Target, a 3'-5' exoribonuclease domain-containing protein from Betaproteobacteria (possibly just one domain of it): MSSIASTRYWFDTEFDERGPDIQLISIGIVAEDGRTYHAASADYDDSGANDWLRAHVLPPLATLERKSRARIRQEVLTFLDPAPSEIWAYFGEYDWIVLRQLIGHMLDWPAGWPLSHMNLEQLRLHLGGPALPPHCGTVHNALDDALWCREAWQHLTRRGTACS

Starting minibinder: KMTEEEKLKKLQSMSDEEIREFLKKNGLHPLSIKFVRYFKENPEEYGSESMPSSKLDQIISKVIEYI

The site combines acidic target residues (D12, E14, E17, E93, D95) with aromatic ones (F15, W52, Y90, F91, Y94, W148). The binder meets it with helix 3, the loop just before it, and helix 4. All structures and outcomes here are computed, and none has been checked by experiment. Each mutant is compared with the parent sequence, meaning the best design so far.

In terms of predicted binding, D57H is a step backward from the parent sequence. The binder's D57, in helix 4, only grazes the target's W52, while histidine rests against it. Elsewhere, binder M51 loses target F91 and binder H29 loses its packing against target E17, so the shifts may cost more than the new contact earns.

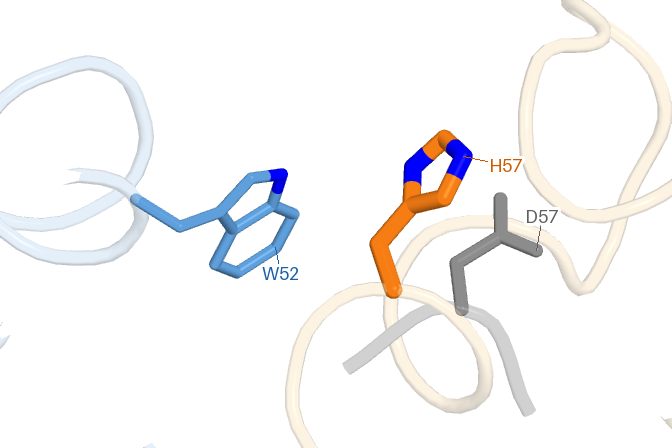
D57H beside the target's W52, with the old side chain in gray, the new one in orange and target residues in blue. The close-ups each come from a single predicted structure, whose polar contacts are dashed; the text goes by what most predictions agree on, which may be fewer bonds.

Bearing D57V/S61A, the binder is predicted to hold the target less strongly. Both swaps are in helix 4. Valine leans on the target's W52, and alanine keeps serine's contact with that ring. The contacts don't explain the drop, and neither swap can be blamed alone.

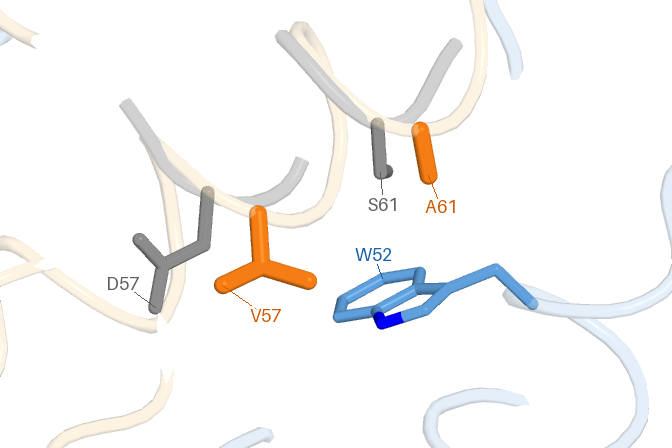
D57V/S61A next to the target's W52.

All told, the H29K variant is expected to bind far more weakly. The binder's H29 sits in the loop, hydrogen-bonding through its backbone to target E17 and nestling against E17, I22 and Y94. With lysine, the model cannot place the binder reliably. A positive charge looks attractive near E17, but the compact ring probably matters more.

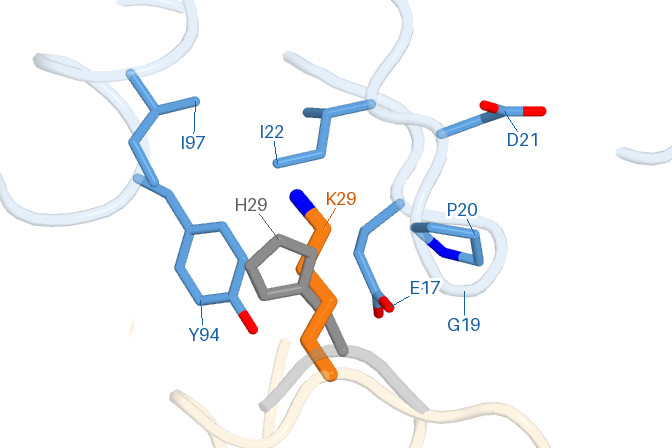
H29K overlaid on the parent's pose, near target E17, I22 and Y94.

Here's what K55Y does in the model: it lowers affinity sharply. From helix 4, the binder's K55 forms salt bridges with target D12, E14 and D95, hydrogen-bonds to the backbone of T13, and lies along F15 and F91. Tyrosine leaves the binding mode uncertain, plausibly because a neutral side chain cannot satisfy that acidic cluster.

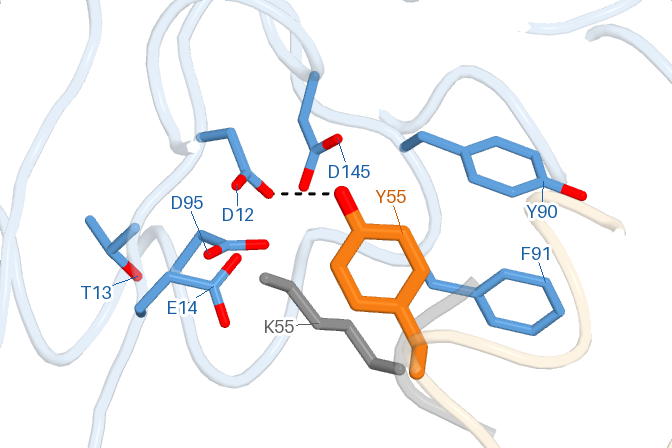
K55Y among target D12, T13, E14, F91 and D95.

For predicted binding, L31G is a large step backward. The binder's L31, in helix 3, covers target E93, Y94 and I97, and no dependable arrangement emerges with glycine. Removing the side chain likely leaves this patch bare and may loosen the helix.

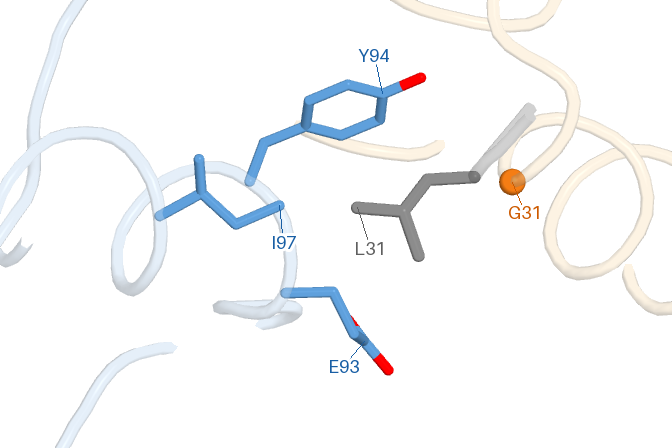
L31G overlaid on the parent's pose, facing target E93, Y94 and I97.

With H29R/L31V, the binder is predicted to bind much less strongly. The swaps alter neighboring contacts around the target's Y94, and the model fails to settle on a complex. Arginine may share lysine's problem at 29, but this mutant alone cannot separate the two changes.

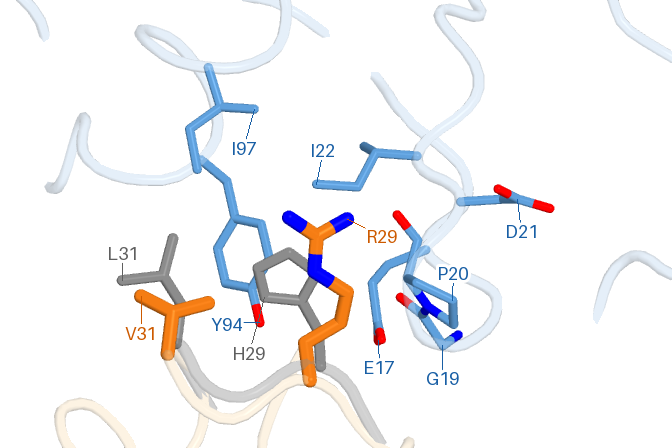
H29R/L31V overlaid on the parent's pose, near target E17, I22, Y94 and I97.

Overall, the S53N variant binds about the same in the model, so the parent sequence stays. In helix 4, serine touches target D145, whereas asparagine lies against Y90 and F91. Binder M51 and P52 also trade partners, and the gains and losses seem to cancel.

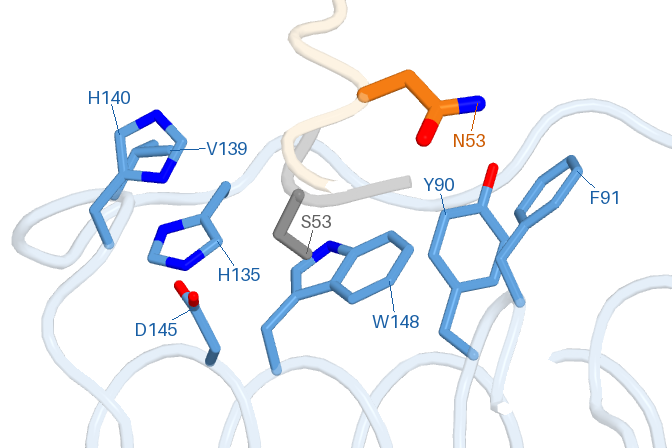
S53N with target Y90, F91 and D145.

F35L has a large computed effect: it lowers affinity. The binder's F35, in helix 3, sits against the target's F91 and Y94 rings, and with leucine the binder has no trustworthy placement. Being hydrophobic is apparently not enough here, and the broad, flat ring may be what fits.

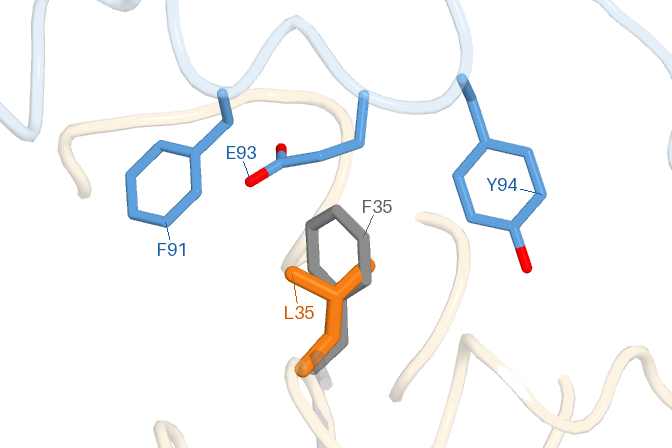
F35L overlaid on the parent's pose, by target F91, E93 and Y94.

In terms of predicted binding, S32I falls far behind the parent sequence. The binder's S32, also in helix 3, makes side-chain and backbone hydrogen bonds with target Y94. Isoleucine leaves the docking in doubt, probably because it removes the hydroxyl and adds branched bulk in a tight spot.

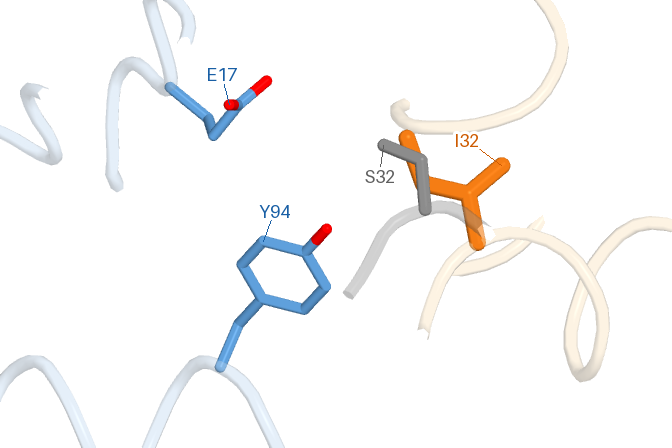
S32I near target E17 and Y94.

Carrying D57M, the binder is expected to bind less strongly. Methionine reaches the target's W52, but binder K55 loses target F15, and binder M51 trades F91 for H135, D145 and W148. As with histidine, more contact from position 57 doesn't pay, perhaps because helix 4 is nudged out of place.

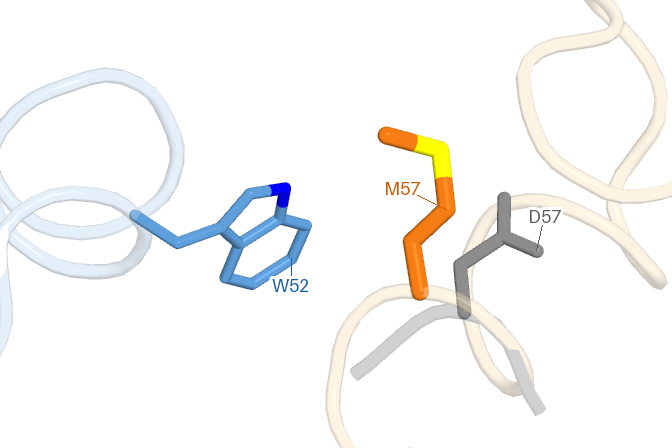
D57M against the target's W52.

All told, the L31V variant is predicted to bind more strongly, and it becomes the parent sequence. Valine touches the same target residues as leucine: E93, Y94 and I97. Binder H29 now reaches I97 while giving up its packing against E17, though binder S32 loses its backbone hydrogen bond and K34 its salt bridge to target E93. The contacts don't clearly explain the gain, but a shorter hydrophobic side chain may seat the binder better. The result also points to arginine as the trouble in H29R/L31V.

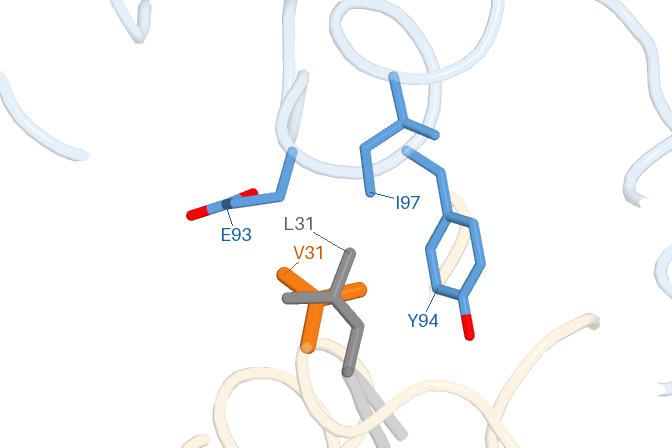
L31V facing target E93, Y94 and I97.

Here's what Q58M does: it raises predicted affinity, and it is carried forward. In helix 4, glutamine hydrogen-bonds to the backbone of target F15 and touches F15 and W52. Methionine gives up the bond, keeps both rings and adds L53, so a flexible nonpolar chain seems to suit this pocket. Elsewhere, binder K34 regains its salt bridge, K62 forms one with target D16, and L28 meets target E17, while binder Y38 lets go of target E121.

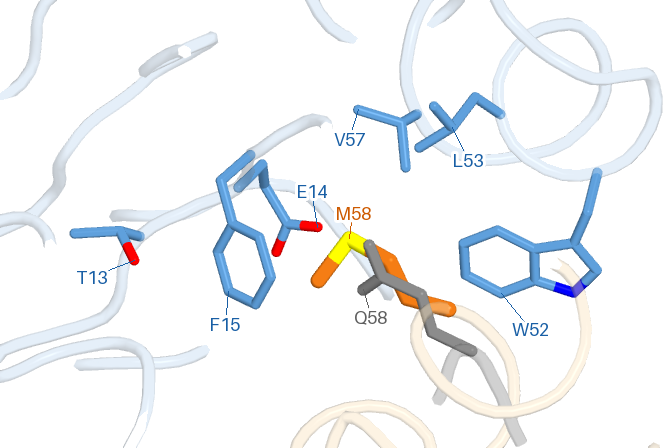
Q58M among target F15, W52 and L53.

For modelled binding, M51P/K62A is an improvement, and both swaps join the parent sequence. At binder position 51, methionine touches target Y90 and F91, while proline touches Y90 and W148. Proline is often comfortable at the start of a helix, as here in helix 4, and against aromatic rings. Alanine at 62 drops the salt bridge to target D16 and only skims E17 and N50, and binder E65 loses its hydrogen bond to N50. Which swap supplies the gain is unresolved.

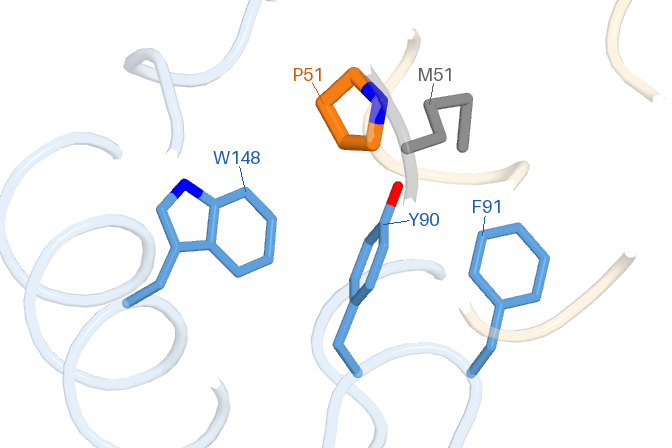
M51P with target Y90, F91 and W148.

Bearing E65P, the binder is predicted to bind far less strongly. The binder's E65 rests on target N50 near the end of helix 4, and proline makes no lasting contact. Distant contacts change too, with binder F35 losing target E93 and P52 losing F91. Proline lacks the backbone NH needed this late in a helix, so distortion is a plausible cause.

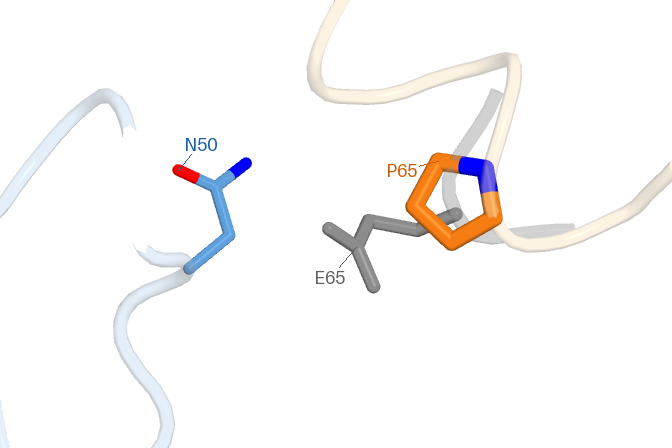
E65P near the target's N50.

Overall, the K55M variant is computed to bind much more weakly. In this parent, lysine pairs with target D12 and D95 and hydrogen-bonds to the T13 backbone. Methionine has a similar shape but no charge, and the model finds no convincing fit. Together with K55Y, this suggests the charged tip is what counts.

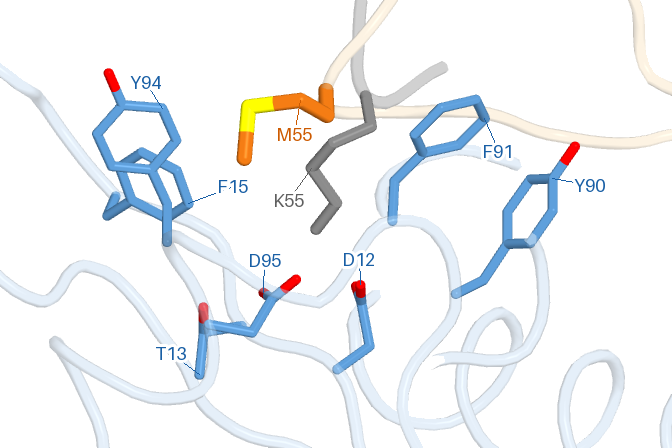
K55M among target D12, T13, F15, F91 and D95.

In the model, H29R/D57P cuts affinity steeply. By now the binder's H29 lies against target I22, Y94 and I97, and its D57 rests on target W52. The mutant cannot be positioned with any certainty. Arginine is already suspect and proline could kink helix 4, so either or both may be responsible.

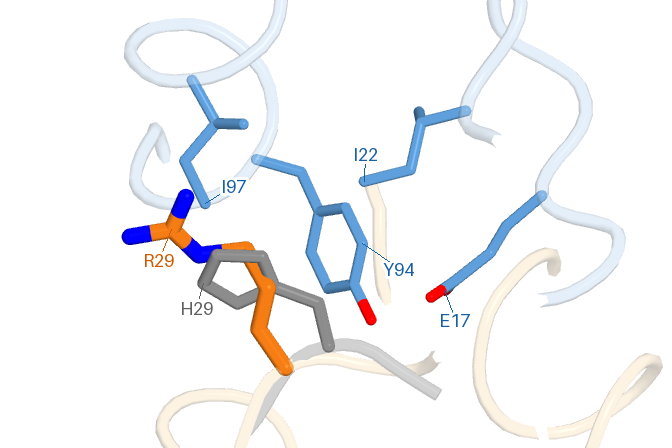
H29R overlaid on the parent's pose, near target E17, I22, Y94 and I97.

In terms of predicted binding, M58P is a step backward. The binder's M58 spans target E14, F15, W52 and L53, while proline reaches only W52. Binder K55 gains target Y90 but loses F15 and its hydrogen bond to T13. An underfilled pocket and a strained helix likely both contribute.

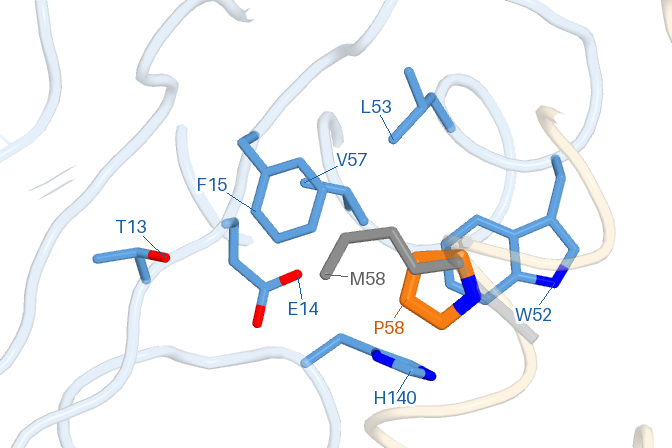
M58P with target E14, F15, W52 and L53.

The best design overall is L31V/M51P/Q58M/K62A, predicted to bind far better than the starting binder, with a confidently modelled interface: KMTEEEKLKKLQSMSDEEIREFLKKNGLHPVSIKFVRYFKENPEEYGSESPPSSKLDMIISAVIEYI

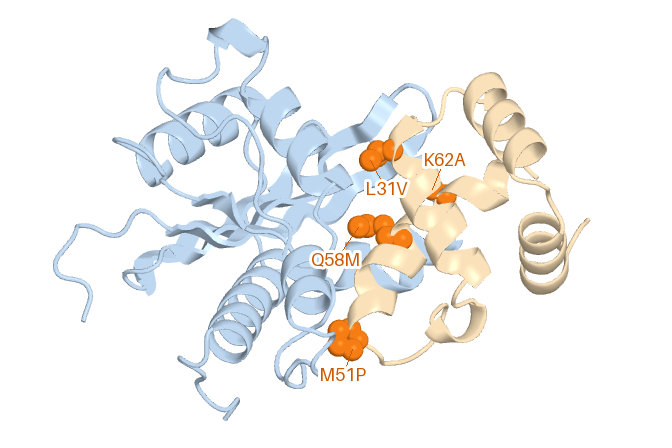
The final complex, with the target in pale blue, the binder in pale orange and side chains that differ from the start as orange spheres.

So what does this target want? The predictions favor a lysine at binder position 55, reaching into the target's acidic cluster at D12 and D95. Around target Y94, they favor histidine at 29, a compact hydrophobic residue such as valine at 31, a small polar serine at 32 and an aromatic ring at 35. At 58, they prefer methionine, filling the space between target F15, W52 and L53. Proline at 51 and alanine at 62 are supported only as a pair, and position 53 accepts either serine or asparagine.

The predictions argue against a neutral residue at 55, long basic side chains at 29, glycine at 31, branched bulk at 32, leucine at 35 and proline at 58 or 65. They also favor keeping aspartate at binder position 57, since no mutant that replaces it improves on its parent, even when it adds contact with the target's W52.